Q: The target is the nitrogen regulatory protein P-II from Treponema, or possibly one domain of it, and the binder is a nanobody. What are the two starting sequences?

A: Both are numbered sequentially along the chain shown, so nanobody positions don't follow an antibody scheme.
Target, P-II: MFRAEIIANNSVQDDIIEVLEENIPGILYTIQPLAHGRGGNDYKLGSGTWPETNFILVSYIDDEDKDSVRAIIAAVKKRFPDEGIKLFFVRAED
Binder, the first parent: DVQLQESGGGLVQAGGSLRLSCAASGSIDDFNIMGWWRQAPGKEREFVARIIIGSGTYLADSVKGRFTISIDSAENTLALQMNRLKPEDTAVYYCFALLDRSYWGQGTQVTVSS

Co-folded model of the target and the binder:
Amino acid sequence: MFRAEIIANNSVQDDIIEVLEENIPGILYTIQPLAHGRGGNDYKLGSGTWPETNFILVSYIDDEDKDSVRAIIAAVKKRFPDEGIKLFFVRAED
Amino acid sequence: DVQLQESGGGLVQAGGSLRLSCAASGSIDDFNIMGWWRQAPGKEREFVARIIIGSGTYLADSVKGRFTISIDSAENTLALQMNRLKPEDTAVYYCFALLDRSYWGQGTQVTVSS
Repeated sequence: MFRAEIIANNSVQDDIIEVLEENIPGILYTIQPLAHGRGGNDYKLGSGTWPETNFILVSYIDDEDKDSVRAIIAAVKKRFPDEGIKLFFVRAED
Repeated sequence: DVQLQESGGGLVQAGGSLRLSCAASGSIDDFNIMGWWRQAPGKEREFVARIIIGSGTYLADSVKGRFTISIDSAENTLALQMNRLKPEDTAVYYCFALLDRSYWGQGTQVTVSS
């Protein structure tokens, strides 16, 4: 199994969840809804100067869903080409 | 915008076969995912089969060994070959494509009589 980890601006959270749930019905995930971070050229700190924040979505998926999640996030990146959407997979066992 | 048009639905007896086709207005090679979902009366839409372009095919457990999904690049169509049909396969079948967002066809009715 894999742990899928998605880190992105909270502004696209609903869009990412919608496409995930639509394409992988019954997908299970946990969201850390407030994360601070530094990207290449900006910060997401939830402050007056840098008001944006990130989220972290974690989903433990079967091996056969890995390519689907990759293709889903690739599609979301086409829709939001200027957003820093990061996807990582870590091999996991329960 | 992408437009998807299904065809090949109809009435068939249990144990029979049907082949659904989905014509796409854009090049199928540009999509990330193509697939088929279905919705029976009074039920939620459910996954049937998908192709991840450049990767592989995936089928729901309820249709494995009975259904086959394929792409005909020359015809720019997605197909679903449905064999050994059962009454529980009765539903509206929707073509689905994921490019930058989700695109859905209008649906084609498949009715399997016992």

Q: Where does the nanobody sit, and what does it touch?

A: It covers a mostly helical surface of the target. One part is small and greasy: V19, A71, I72, A74 and A75. Around it lie charged and polar residues: E22 and N23 on one side, E64, D65, D67 and S68 on another, and the basic pair K78 and R79.

In the parent, binder L98 packs on target V19, I72 and A75, while I33 packs on A71. Binder N32 packs on A71 and A75 and hydrogen-bonds to K78 and to the backbone of A71. Binder F96 and W37 lie against N23, S102 and W104 hydrogen-bond to E22, and R50, I52, S55 and Y58 face the acidic side. The structures and the affinity changes discussed here are all computed; no binding measurement supports them.

Q: Start with CDR2. Binder Y58 packs on target E64 and hydrogen-bonds to D67. What does Y58D do?

A: Predicted affinity increases, and D58 enters the parent. The contacts don't explain it: the tyrosine's packing and hydrogen bond both disappear, and the shorter aspartate only grazes target E64 and S68. An acid near other acids isn't an obvious improvement, so the reason stays open.

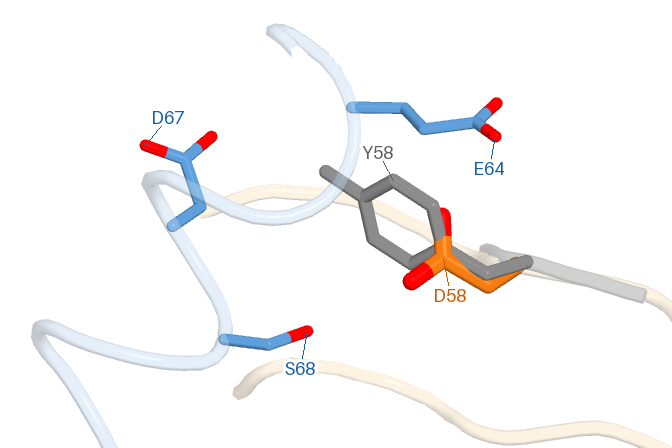
Close-up of Y58D, with the old side chain in gray, the new one in orange and target residues E64, D67 and S68 in blue. The close-ups each come from a single predicted structure, whose polar contacts are dashed; only those that persist from model to model count as bonds in the text.

Q: Next is CDR3, where binder S102 hydrogen-bonds to target E22. What happens with S102T, which keeps the hydroxyl and adds a methyl group?

A: Predicted affinity decreases, so S102 stays. T102 keeps the bond to E22, adds one to N23 and packs on E22. Binder R50 also gains a salt bridge with target D65. But F96 loses its packing on N23, and L99 and D100 lose theirs on K78. The extra bulk may disturb the neighbouring CDR3 contacts, which would outweigh the local gains.

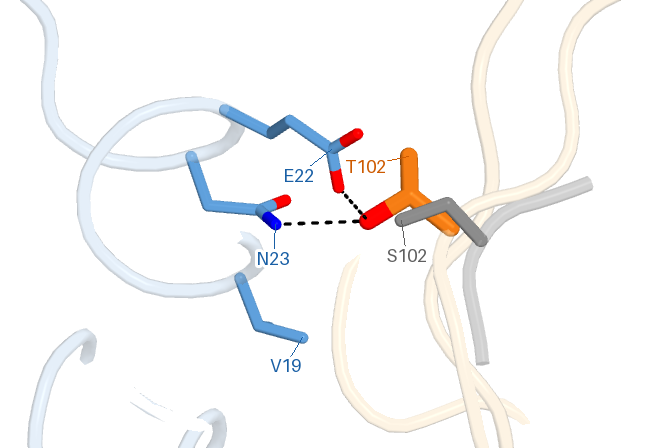
Close-up of S102T with target residues V19, E22 and N23.

Q: And S102M, a longer side chain with no hydroxyl?

A: This mutant fares much worse: predicted affinity decreases sharply, and the parent is unchanged. M102 packs on target E22 and N23 but can't replace the serine's hydrogen bond. Binder F96 and L99 again lose their packing, and W104 loses its hydrogen bond to E22. A large, greasy side chain is probably a poor match for this polar spot.

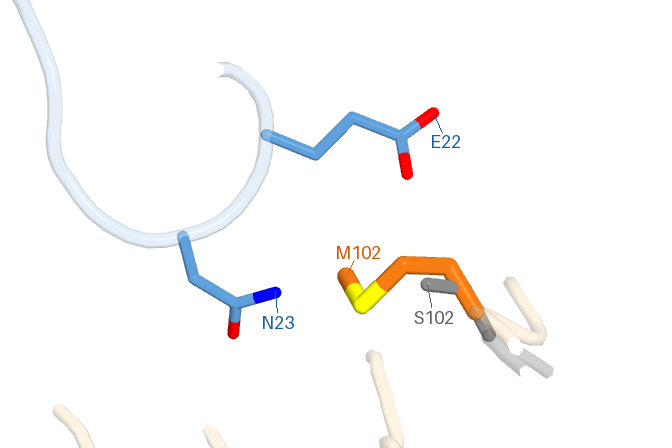
Close-up of S102M with target residues E22 and N23.

Q: In CDR1, binder D30 hydrogen-bonds to target K78 through its backbone. What does D30Y change?

A: Almost nothing: predicted affinity is about level, and D30 is kept. Y30 makes the same backbone hydrogen bond to K78. Since the side chain isn't what makes this contact, replacing it probably matters little.

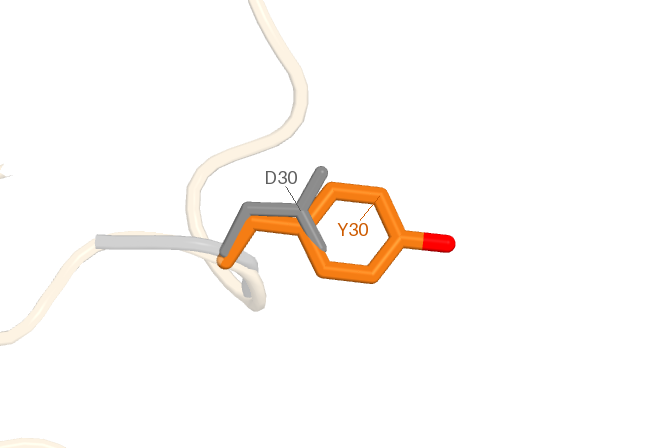
Close-up of D30Y, with no target residue close enough to be drawn.

Q: Now a double mutant: S102M again, this time with G56S in CDR2. G56 has no steady contact with the target. How does the pair do?

A: Predicted affinity decreases sharply, and neither mutation is kept. S56 makes no steady contact either. M102 packs on target E22 and N23 without the serine's hydrogen bond, while binder F96 loses N23 and W104 loses E22 altogether. The result resembles that of S102M alone, so G56S offers no visible rescue, though its own effect isn't isolated.

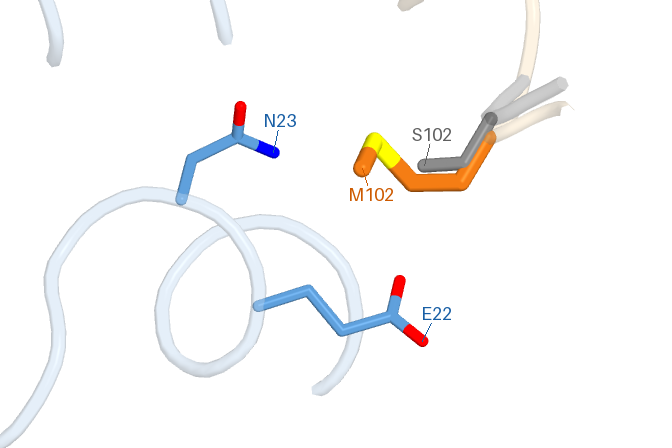
Close-up of S102M, from the double mutant with G56S, with target residues E22 and N23.

Q: Back at position 30, what about D30E, which keeps the negative charge on a longer side chain?

A: Predicted affinity barely moves, so the parent keeps D30. As with tyrosine, the backbone hydrogen bond to target K78 is intact, and the glutamate side chain adds no contact of its own.

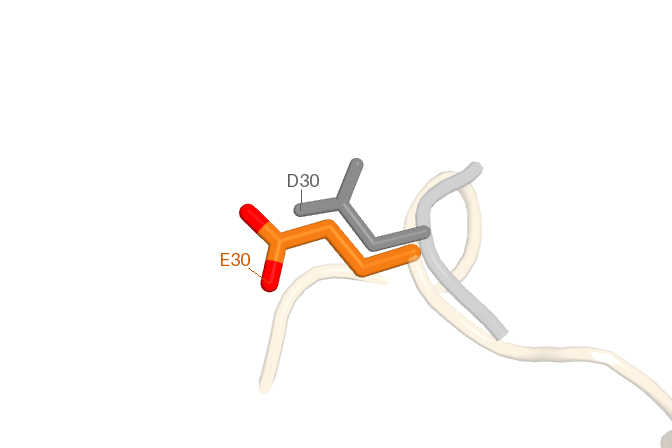
Close-up of D30E, with no target residue close enough to be drawn.

Q: The next mutant reshapes two greasy residues: I33L, facing target A71, and L98I, facing V19, I72 and A75. Each swaps one branched side chain for its isomer. What is the effect?

A: A sharp decrease in predicted affinity, so I33 and L98 both remain. The mutant's modelled complex is too uncertain for its contacts to be read. One inference is that shape matters in this greasy patch, since size and polarity hardly change. The pair can't show which mutation does the harm.

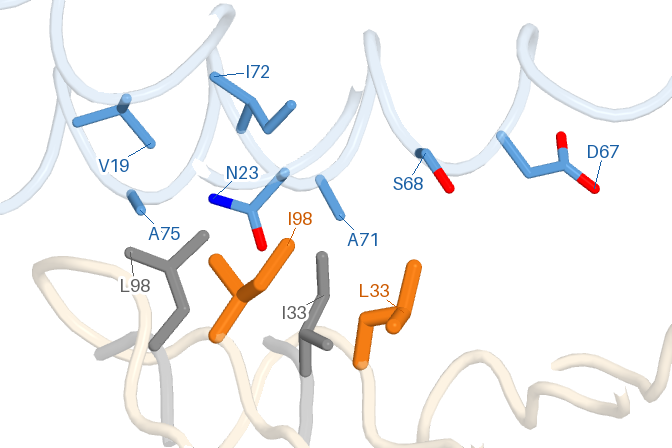
Close-up of I33L and L98I with target residues V19, N23, D67, S68, A71, I72 and A75.

Q: Binder I52 in CDR2 packs on target D67 and S68. Does I52H, which brings in a polar ring, suit them?

A: Predicted affinity decreases, and I52 stays. Locally H52 looks well placed: it keeps the packing and adds a hydrogen bond to S68, while binder R50 gains a salt bridge with D65. The losses are in CDR1, where D30 and N32 give up their hydrogen bonds to K78 and N32 no longer packs on A75. Those losses may outweigh the gains, but the contacts don't show how the histidine causes them.

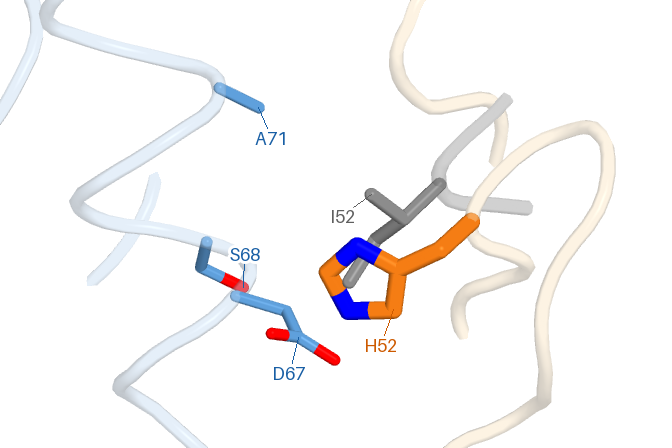
Close-up of I52H with target residues D67, S68 and A71.

Q: In CDR3, binder L99 packs on target K78. What does L99Y do there?

A: Predicted affinity increases, and Y99 joins D58 in the parent. Y99 still packs on K78 and gains a hydrogen bond to it, made by the binder's backbone rather than the tyrosine hydroxyl. Binder W104 loses its contacts with E22, yet the balance is favourable. An aromatic ring is a good partner for a lysine's positive charge, which may be part of the reason.

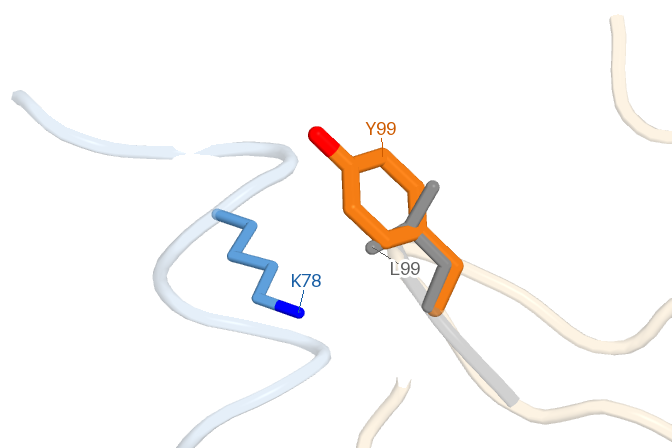
Close-up of L99Y with target residue K78.

Q: With Y99 in place, how does S102M behave in the new parent?

A: Predicted affinity decreases here too, though less severely than before, and S102 holds its place. M102 packs on target E22 and N23 but loses the hydrogen bond to E22, and both W37 and F96 lose their packing on N23. The likely reason is again a bulky, nonpolar side chain in a polar spot.

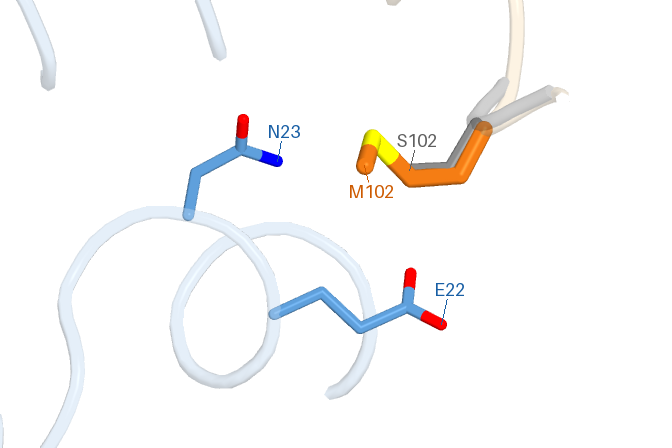
Close-up of S102M, in the parent carrying Y99, with target residues E22 and N23.

Q: Another CDR3 pair: F96L, next to target N23, and L98P, in the greasy patch. What happens?

A: Predicted affinity decreases sharply, and the parent keeps F96 and L98. Again the modelled complex is too uncertain to compare contacts. Proline restricts the backbone and could upset the loop, but the two mutations aren't separated, so that remains a suspicion.

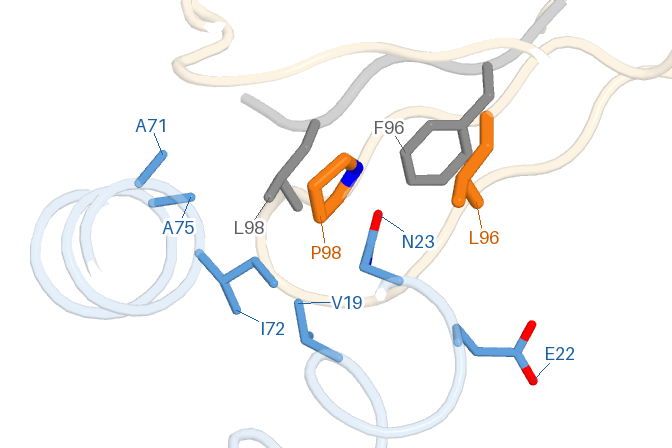
Close-up of F96L and L98P with target residues V19, E22, N23, A71, I72 and A75.

Q: Now N32E in CDR1 together with I52V in CDR2. N32 touches target A71, A75 and K78; I52 touches D67 and S68. How does this mutant compare?

A: Predicted affinity increases, and both mutations enter the parent. E32 forms a salt bridge with K78 and packs on A71, A74, A75 and K78, though the asparagine's hydrogen bond to the A71 backbone is gone. V52 is smaller and keeps only the packing on D67. Opposite charges meeting at K78 offer a plausible reason, but this pair alone can't divide the credit.

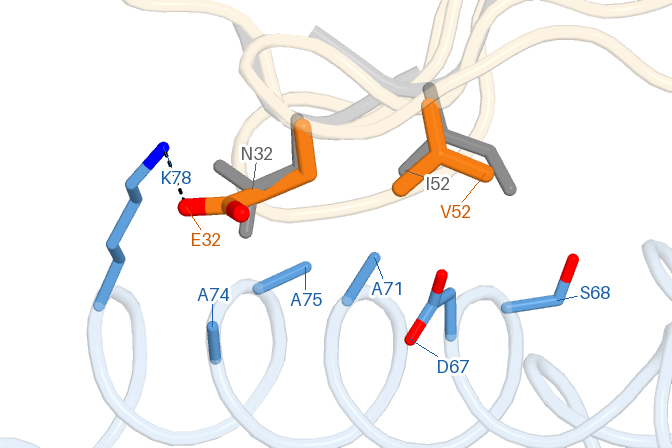
Close-up of N32E and I52V with target residues D67, S68, A71, A74, A75 and K78.

Q: Does the acid at position 32 need glutamate's length? What does E32D do?

A: It costs a great deal: predicted affinity decreases sharply, and E32 stays. D32 keeps the salt bridge with target K78 but packs only on A71, losing A74, A75 and the body of K78. Charge alone therefore seems insufficient; the longer side chain's packing probably matters as well.

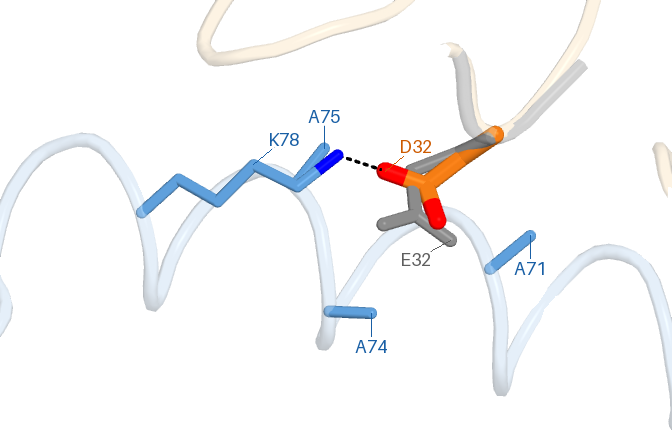
Close-up of E32D with target residues A71, A74, A75 and K78.

Q: Next, V52K, facing target D67, is paired with D100I, facing R79. What is the result?

A: Predicted affinity again decreases sharply, and neither mutation is adopted. K52 packs on D67 and S68, but no salt bridge appears. I100 packs on K78 and R79, while E32 loses its packing on K78, Y99 its backbone hydrogen bond to K78, and R101 its packing on R79. A greasy side chain between two basic residues may be a poor fit, but the blame can't be assigned within the pair.

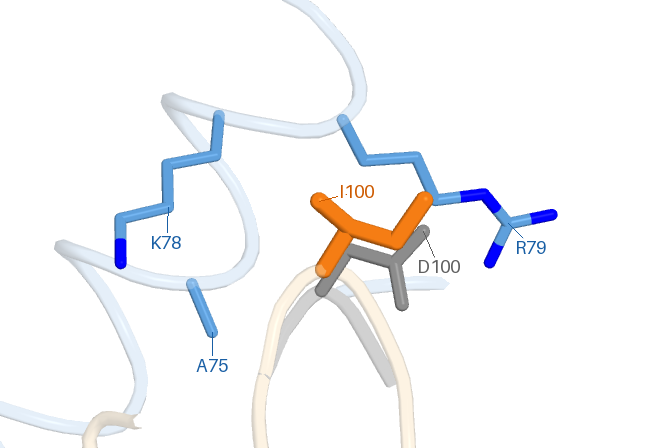
Close-up of D100I, from the double mutant with V52K, with target residues A75, K78 and R79.

Q: What if position 32 becomes purely greasy, with E32V?

A: Predicted affinity decreases sharply, so E32 is retained. V32 packs only on target A71, the salt bridge with K78 is gone, and Y99 loses its backbone hydrogen bond to the same lysine. Valine has neither the charge nor the reach of glutamate, which fits the loss.

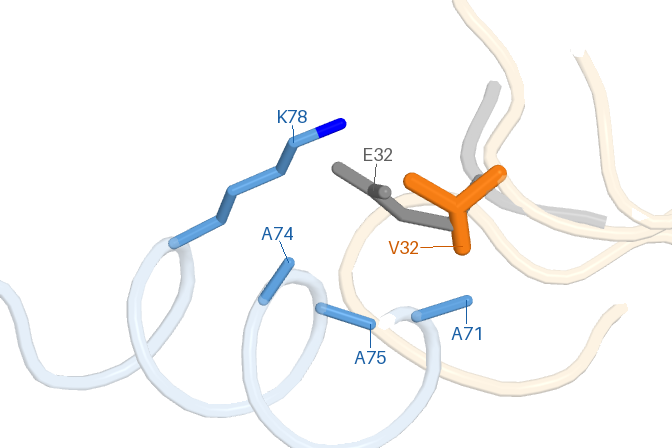
Close-up of E32V with target residues A71, A74, A75 and K78.

Q: Then a pair of asparagines in CDR3: F96N, by target N23, and D100N, by R79. How do they do?

A: Predicted affinity is essentially unchanged, and the parent stays as it is. N96 makes only slight contact with N23, while N100 still packs on R79. Either both changes are tolerated or their effects cancel; the pair can't say which.

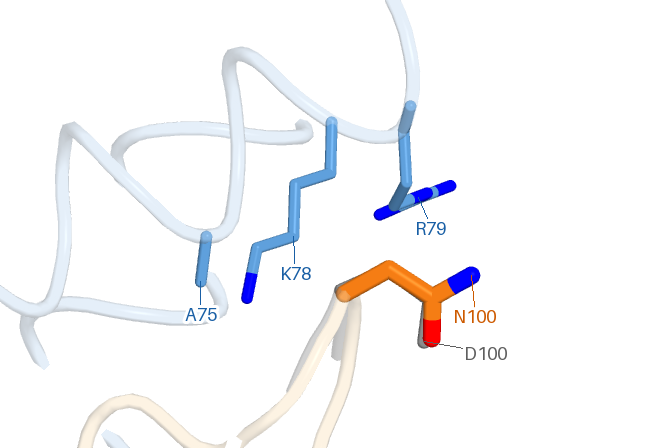
Close-up of D100N, from the double mutant with F96N, with target residues A75, K78 and R79.

Q: Which design comes out best overall?

A: The parent carrying N32E, I52V, Y58D and L99Y. Its predicted affinity is much higher than the starting nanobody's, although actual binding is unknown.
Final binder: DVQLQESGGGLVQAGGSLRLSCAASGSIDDFEIMGWWRQAPGKEREFVARIVIGSGTDLADSVKGRFTISIDSAENTLALQMNRLKPEDTAVYYCFALYDRSYWGQGTQVTVSS

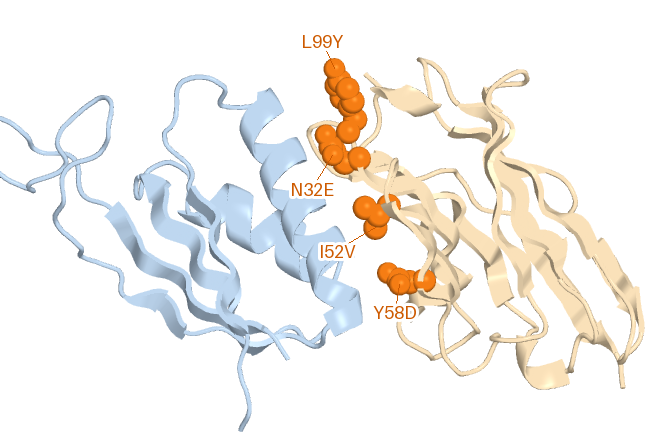
The whole final complex, with the target in pale blue, the binder in pale orange and the side chains that differ from the start as orange spheres.

Q: So what does this target want from a binder?

A: The predictions favour meeting K78 with both charge and packing. At position 32 that means glutamate: aspartate is too short, and valine lacks the charge. At position 99, tyrosine is preferred to leucine. Position 30 reaches K78 through its backbone, so its side chain is fairly free.

Beside E22 and N23, position 102 should stay a small serine; threonine and methionine both lower predicted affinity. In the greasy patch, I33 and L98 are best left alone, though they were changed only in pairs.

Near D67, valine at position 52 works alongside E32, histidine does not, and lysine fails in a pair. At position 58 aspartate is favoured over tyrosine, for no clear reason. Asparagines at 96 and 100 are tolerated together, while isoleucine at 100 is suspect. Above all, a new local contact isn't enough if its neighbours lose theirs.